The target is a DUF302 domain-containing protein from the Micromonosporaceae. The binding site spans several strands, a helix near the C-terminus and neighbouring loops.

Target sequence: MAAVVDHAAAARKAGLSMPDTQVIIFGNPQAGTPLMQAHPEIAIDLPMRLMVRDDGQPGSLVTWQDPAYLAQRYGLGEDQLAPLNAPAKIASALDGR

Starting binder, a 92-residue minibinder: SEIKKVTAESKNFIMEAIISDKKVEFRIRPKGEKKVYIYTKDRSTEEPFDYEELKEFLKEVGMSIDEFIFLLVKTVGAKILVKFLVGYILSQ

Predicted structure:
């Protein structure tokens, strides 16, 4: 599943302007549900999100939730980390290795 | 309407993105070769990239998806990159 929040479009509807800024919200209930069963409060941080924005330069800026931060915040075990990695896998391509 | 041209390079490729309201054209040349491979995404609709079509193109070029994403991020703005990422995410 994927959904998009388009912040600049929402700003325009409110009579305001900002650079293009879109948040892709994506997740798999098979991955996320066990995490929320074990750690109900993590639901405020799920599904995983990846933000893409303009800054006036060619190309895009990409921001994502840090899986290590989430793991520390909610006390996740190593066996619970895989569901949090999808944005980081996309972001790892940004290094051009 | 306005046409923008942005060039970037990765480890193995040079890519020029030629961007207009109606389409974006990627011209990709493997370093050390003269052949240029061309992929075009129509922008007249709000459809995401067709990831299966793109995957076959990248196979022909010999280019990994990771290297393509890297070059996209350096060349295209948020509107185009989101169309790619949505298609890519849905294909996973």
């Amino acid at each position: 599943m994927a959904a998009v929040v388009d912040h600049a479009a929402a700003a325009r509807k409110a009579g305001l302007s900002m650079p293009d800024t879109q948040v892709i919200i994506f997740g798999n209930p098979q991955a996320g549900t066990p995490l929320m069963q074990a750690h109900p409060e993590i639901a405020i941080d799920l599904p995983m999100r990846l933000m893409v924005r303009d800054d006036g330069q060619p190309g895009s800026l990409v921001t994502w939730q840090d899986p290590a931060y989430l793991a520390q915040r909610y006390g996740l075990g190593e066996d619970q980390l895989a569901p949090l990695n999808a944005p980081a896998k996309i972001a790892s391509a940004l290094d051009g290795r | 309407s306005e046409i923008k041209k942005v060039t970037a390079e990765s480890k193995n490729f040079i890519m020029e993105a030629i961007i207009s309201d109606k389409k974006v054209e990627f011209r990709i040349r493997p370093k050390g070769e003269k052949k240029v491979y061309i992929y075009t995404k129509d922008r007249s609709t709000e459809e995401p990239f067709d990831y299966e079509e793109l995957k076959e193109f990248l196979k022909e070029v010999g280019m990994s998806i990771d290297e393509f994403i890297f070059l996209l991020v350096k060349t295209v703005g948020a509107k185009i990159l989101v169309k790619f990422l949505v298609g890519y995410i849905l294909s996973q």

The site's strands display hydrophobic side chains such as Ile24, Phe26 and Val52, and its helix adds Ile90, Ala93 and Leu94. Target loops supply Asp20, Asp54 and Ser60. The binder approaches mainly with helices 2 and 3.

All structures and outcomes here are computed predictions about the interface, not measurements. Each candidate adds mutations to the working design, the best so far, and replaces it only by doing better.

## Candidate 1

Is Y39L/V73S/G77P predicted to make the binder bind the target better?

Result: Yes, predicted binding goes up, and this becomes the working design. In helix 2, Ser73 keeps valine's backbone hydrogen bond to target Ser60 but gives up packing against Val62 and Leu94. Pro77 loses glycine's bond to that serine, and strand position 39 stays off the interface. The contacts do not explain the gain; proline may stiffen the loop before helix 3.

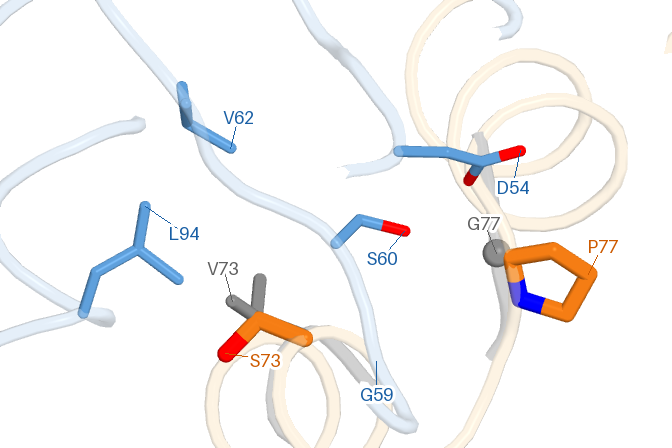
V73S/G77P near target Asp54, Ser60, Val62 and Leu94, with old side chains gray, new ones orange and target residues blue. These views use one predicted model apiece and draw its polar contacts as dashes; the text counts only contacts that most of the models share.

## Candidate 2

Is D66Q/I69G/F70Y expected to reduce binding to the target?

Result: No, it increases predicted binding, and all three helix 2 mutations carry forward. Gln66 adds a backbone hydrogen bond to target Gly96, Tyr70 shifts from target Leu94 toward Arg97, and Gly69 largely releases target Ala93. Binder Leu81 and Phe84 now reach target Leu94 and Ala93, while Lys79 gains a salt bridge to target Asp6. Removing isoleucine's bulk may let helix 3 settle closer.

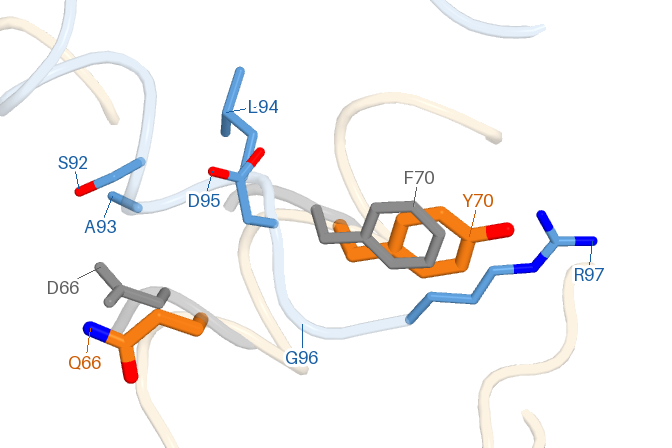
F70Y and D66Q beside target Ala93, Leu94, Gly96 and Arg97.

## Candidate 3

Is the T75S/A78I/V86Y variant predicted to hold onto the target as well as before?

Result: No, it holds on less well in the model. In helix 3, Ile78 touches more target residues than alanine, and Tyr86 trades target Ile24 for Ala2 and Val4. Ser75 makes no lasting contact. Hydrogen bonds to target Ser60 and Asp20 disappear, so the added bulk may displace the binder.

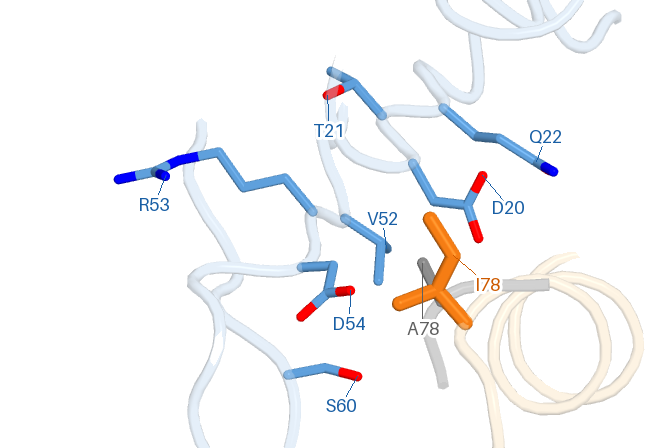
A78I among target Asp20, Gln22, Val52 and Asp54.

## Candidate 4

Does P77V/A78E/F84Y improve predicted binding?

Result: No, predicted binding is far worse. Glu78 brings a negative charge close to target Asp20, a plausible source of repulsion, and binder Lys79 loses that aspartate. Val77 only grazes the target. Tyr84 adds a hydrogen bond to the backbone of target Ala93, without rescuing the combination.

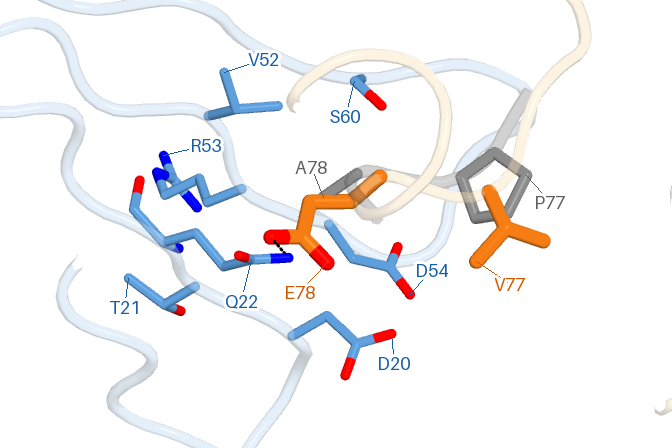
A78E and P77V near target Asp20, Val52 and Asp54.

## Candidate 5

Does G69W/K79Y/L85V reduce modelled binding?

Result: Yes, it reduces it sharply. Trp69 gains packing against the target's helix, but Tyr79 cannot keep lysine's salt bridge to target Asp6. In helix 3, the shorter Val85 retains target Ile24 and loses Leu94. Binder contacts with target Gly96 and Arg97 also fall away, perhaps because tryptophan pushes helix 2 outward.

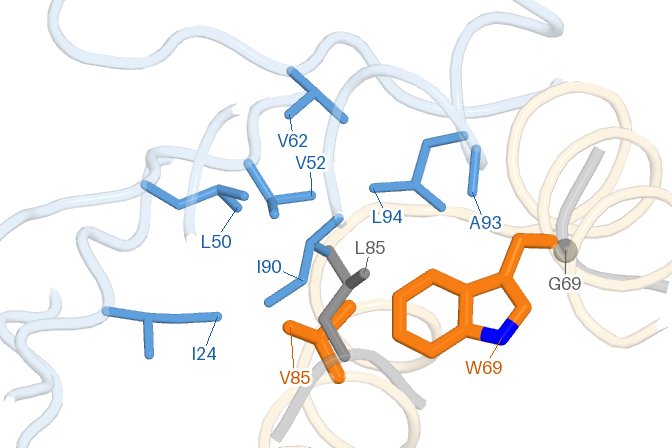
L85V and G69W with target Ile24, Ile90, Ala93 and Leu94.

## Candidate 6

Is the E67A/V76I/L85I variant expected to hold on as well as before?

Result: No, its predicted hold is weaker. Ala67 drops a marginal contact, but Ile76 adds a backbone bond to target Ser60 and Ile85 adds target Leu50. The cost may lie elsewhere: binder Lys11 loses its backbone bond to target Arg97, and the salt bridge to target Asp6 breaks.

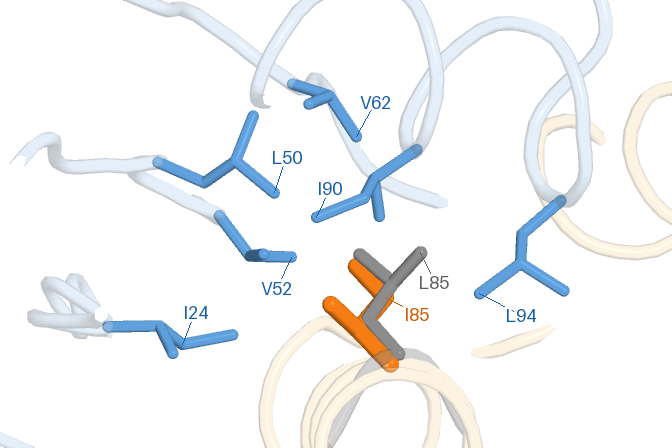
L85I among target Ile24, Leu50 and Leu94.

## Candidate 7

Is L81Y/V82I/L85H predicted to improve binding?

Result: No, the binder is predicted to bind far worse. Along helix 3, Tyr81 adds target Val62 and Ile82 keeps valine's partners. His85, however, loses target Ile24, so it no longer links the target's strands to its helix. A polar ring probably suits this hydrophobic patch poorly.

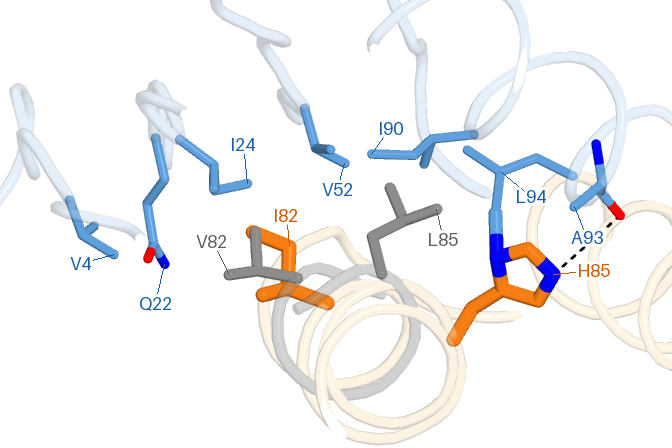
V82I and L85H with target Gln22, Ile24, Val52 and Leu94.

## Candidate 8

Is S73Q/V76H/L85W expected to reduce binding?

Result: Yes, predicted binding falls steeply. Gln73 and His76 keep their bonds to target Ser60. Trp85 leaves target Ile24 for a wider patch including Leu50, Val62 and Ile90. Meanwhile, binder Leu81 and Phe84 lose contacts with the target's helix, suggesting that the large ring props helix 3 away.

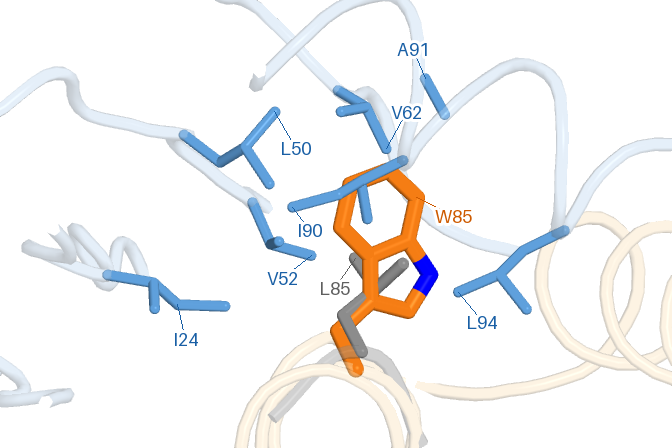
L85W among target Ile24, Leu50, Val62, Ile90 and Leu94.

## Candidate 9

Does the K11Q/S73Y/K74H variant keep as good a predicted hold?

Result: No, it holds on less well in the model. Tyr73 adds packing and a hydrogen bond to the backbone of target Ala91, while His74 stays peripheral. Loop residue Gln11 loses lysine's backbone bond to target Arg97, and the salt bridge to target Asp6 goes too. These losses may outweigh tyrosine's gains.

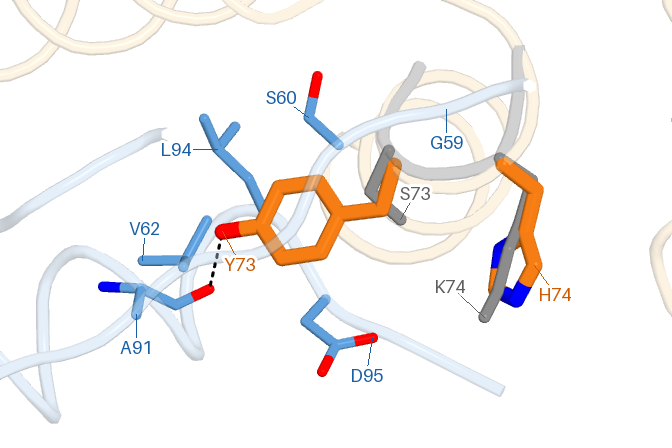
S73Y and K74H near target Gly59, Ser60, Val62 and Ala91.

## Candidate 10

Does E67K/L85R/Q92E strengthen modelled binding?

Result: No, predicted binding is far worse. None of the new side chains keeps a stable contact with the target. Positions 67 and 92 were marginal already, whereas Leu85 lay against target Ile24 and Leu94. The likeliest cause is arginine's charge, which is costly to bury among hydrocarbon side chains.

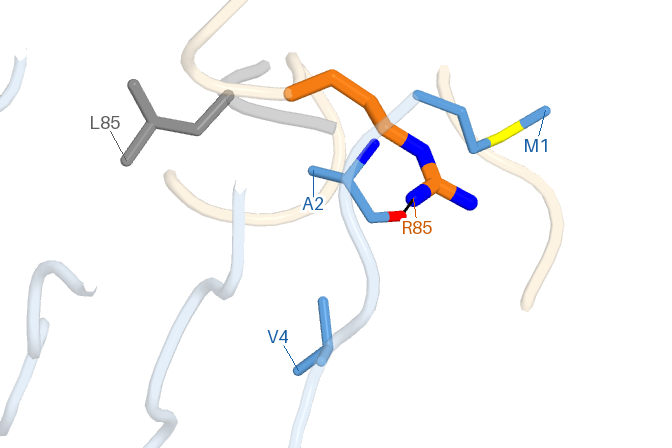
L85R with target Met1, Ala2 and Val4, the old binder laid onto the new pose.

## Candidate 11

Is A78L/L81V/F84W predicted to weaken binding?

Result: Yes, the predicted loss is large. Leu78 adds packing against target Gln22, and Trp84 keeps phenylalanine's partners. Val81 loses both Val52 and Leu94 on the target, probably because it is too short. Binder Ser73 and Val76 also lose their hydrogen bonds to target Ser60.

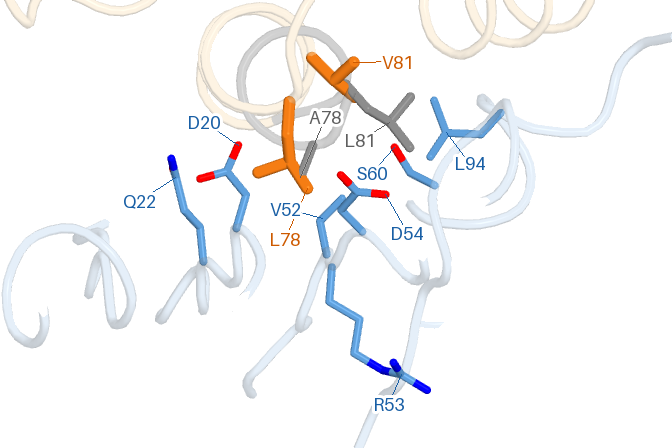
A78L and L81V near target Gln22, Val52, Ser60 and Leu94.

## Candidate 12

Is the Y70L/T75D/I89M variant expected to hold the target as well as before?

Result: No, its predicted hold is much weaker. Leu70 gives up tyrosine's packing against target Gly96 and Arg97, and backbone bonds to both vanish. In helix 3, Met89 keeps target Phe26 but loses Ile90; Asp75 remains peripheral. The tyrosine may help secure the target's tail.

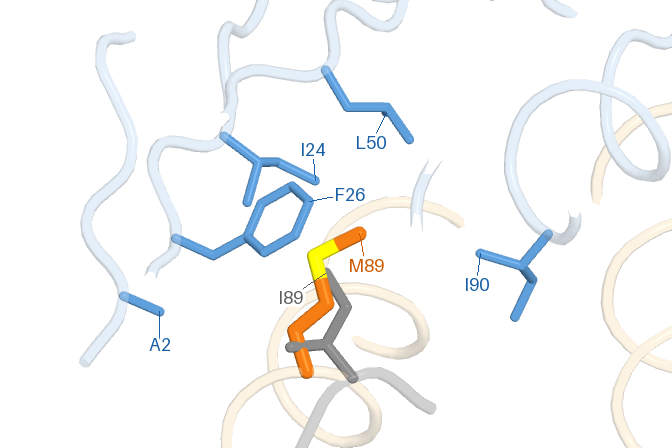
I89M with target Ile24, Phe26 and Ile90.

## Candidate 13

Is Q66N/S73V/P77G predicted to make binding stronger?

Result: No, it fares far worse, and the prediction yields no reliable bound arrangement. Asn66 shortens the glutamine that lay against target Ala93, while Val73 and Gly77 restore starting residues near target Ser60. Without trustworthy new contacts, the cause remains open.

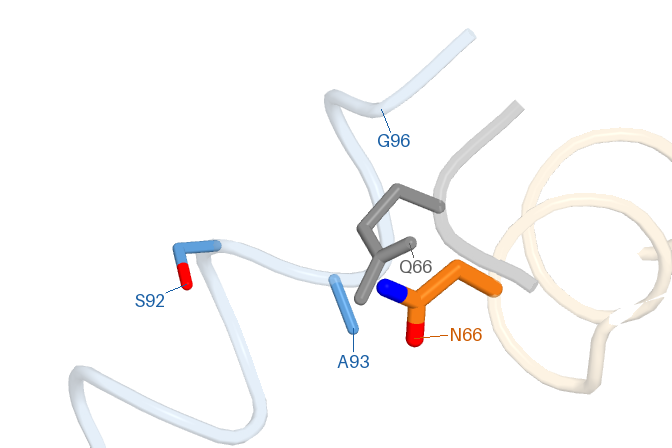
Q66N beside target Ser92, Ala93 and Gly96.

## Candidate 14

Does V76A/A78L/K79R reduce predicted binding?

Result: No, predicted binding holds about level, and the working design stays. Arg79 preserves the salt bridge to target Asp6, and Leu78 adds target Gln22. This may offset Ala76 losing its bond to target Ser60 and binder Leu81 losing its packing. A78L is tolerated here, so it is unlikely to explain candidate 11 alone.

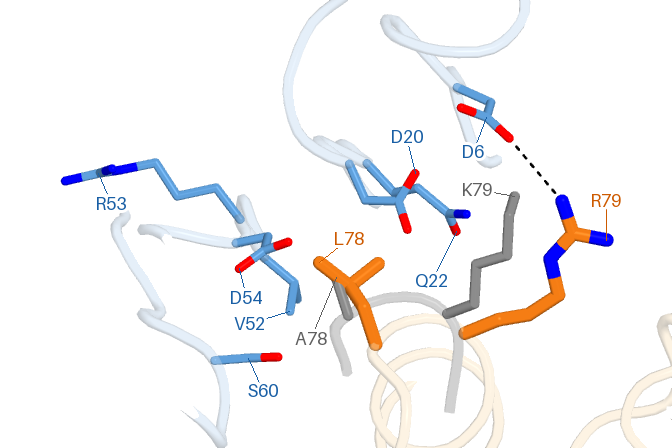
A78L and K79R with target Asp6, Asp20, Gln22 and Val52.

## Candidate 15

Is the Y70F/V76A/L85D variant predicted to hold on as well as before?

Result: No, it does far worse, with no dependable placement on the target. Phe70 removes a hydroxyl near the target's tail, and Ala76 was tolerated in candidate 14. The main suspect is Asp85, which would put a charge where leucine met target Ile24 and Leu94.

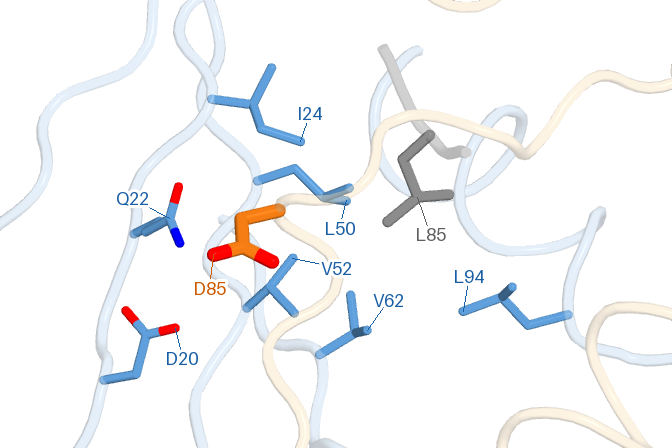
L85D near target Ile24, Val52 and Leu94, the variant laid onto the earlier design's pose.

## Candidate 16

Is S10H/P77R/L81I expected to improve binding?

Result: No, predicted binding is far worse, although Arg77 forms a salt bridge with target Asp54. Loop residue His10 makes no lasting contact, Ile81 loses target Leu94, and binder Phe84 leaves the target's helix. An exposed charge pair may be poor compensation for lost packing and proline's rigidity.

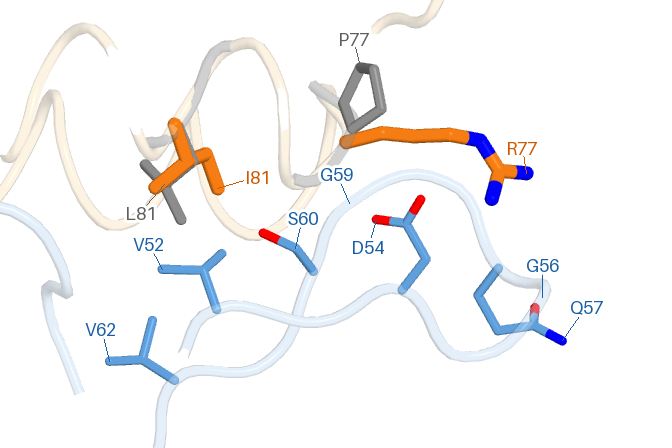
P77R and L81I near target Val52, Asp54 and Ser60.

## Candidate 17

Does G69W/P77D/V86M weaken modelled binding?

Result: Yes, by a wide margin. Asp77 sits near the like charge of target Asp54, and Met86 trades target Ile24 for Ala2 and Val4. Trp69 meets the target's helix, but as in candidate 5, bonds to target Gly96 and Arg97 are lost. Repulsion and crowding may both contribute.

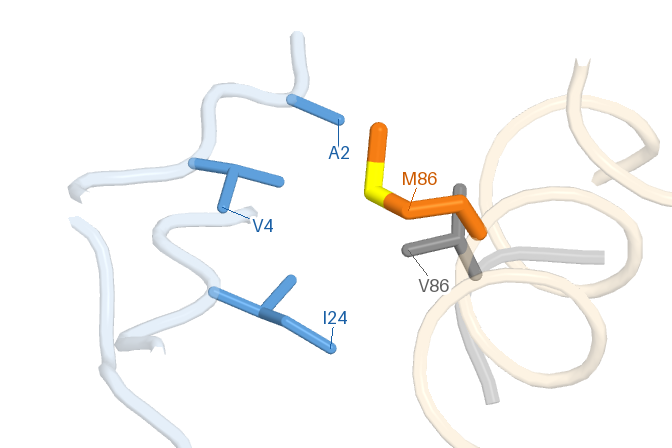
V86M with target Ala2, Val4 and Ile24.

## Candidate 18

Does the T75V/Y88H/L90M variant keep as good a predicted hold?

Result: Yes, about as good, so the working design stays. In helix 3, His88 keeps tyrosine's packing against target Ile90 and Ala93. Val75 still only brushes target Gly59, and Met90 drops a faint contact with target Ala2. These edge positions appear tolerant.

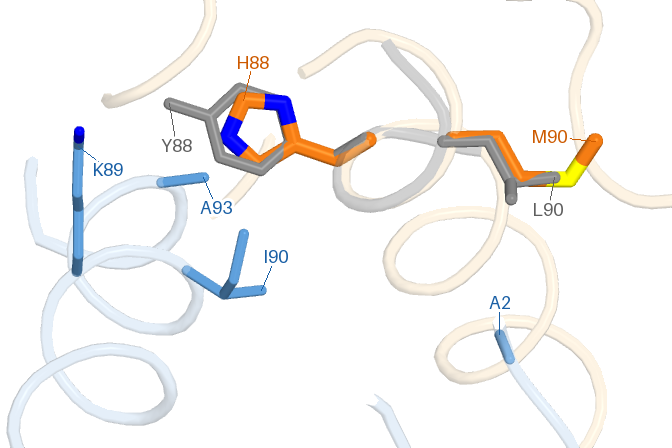
Y88H and L90M near target Ala2, Ile90 and Ala93.

## What the predictions favor

The best design is candidate 2, carrying Y39L/D66Q/I69G/F70Y/V73S/G77P. Its interface is confidently predicted, and its modelled binding improves on the start.

Final binder: SEIKKVTAESKNFIMEAIISDKKVEFRIRPKGEKKVYILTKDRSTEEPFDYEELKEFLKEVGMSIQEFGYLLSKTVPAKILVKFLVGYILSQ

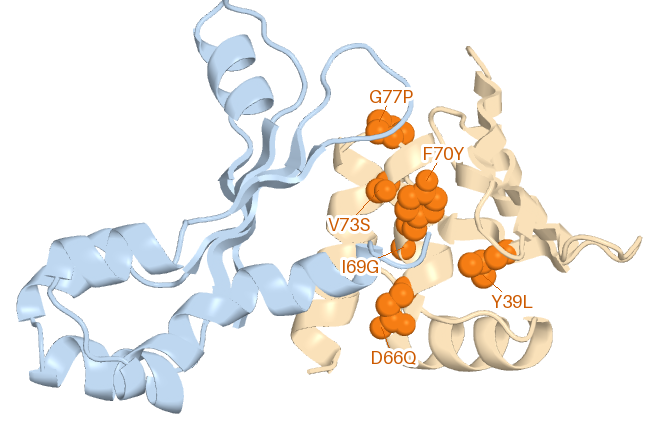
The whole final complex, with the target pale blue, the binder pale orange and side chains that differ from the start as orange spheres.

Because mutations came in groups, preferences at single positions are inferences. The predictions favor a hydrophobic face on binder helix 3: Leu81, Val82, Leu85, Val86 and Ile89 cover the target's strands, while Phe84 and Tyr88 meet its helix. Medium aliphatic side chains suit the centre, especially Leu85 between target Ile24 and Leu94. Every candidate replacing Leu85 or Leu81 does worse.

Around this core, the predictions favor lysine or arginine at binder position 79 for target Asp6, alanine or possibly leucine at 78, and proline at 77. In helix 2, they favor Gln66 and Tyr70 against the target's tail, a small residue at 69, and Ser73 bonded through its backbone to target Ser60.

They disfavor charges or large rings at binder position 85, tryptophan at 69, and acidic side chains facing target Asp20 or Asp54. Extra contacts at one position often come with losses across the rest of the interface.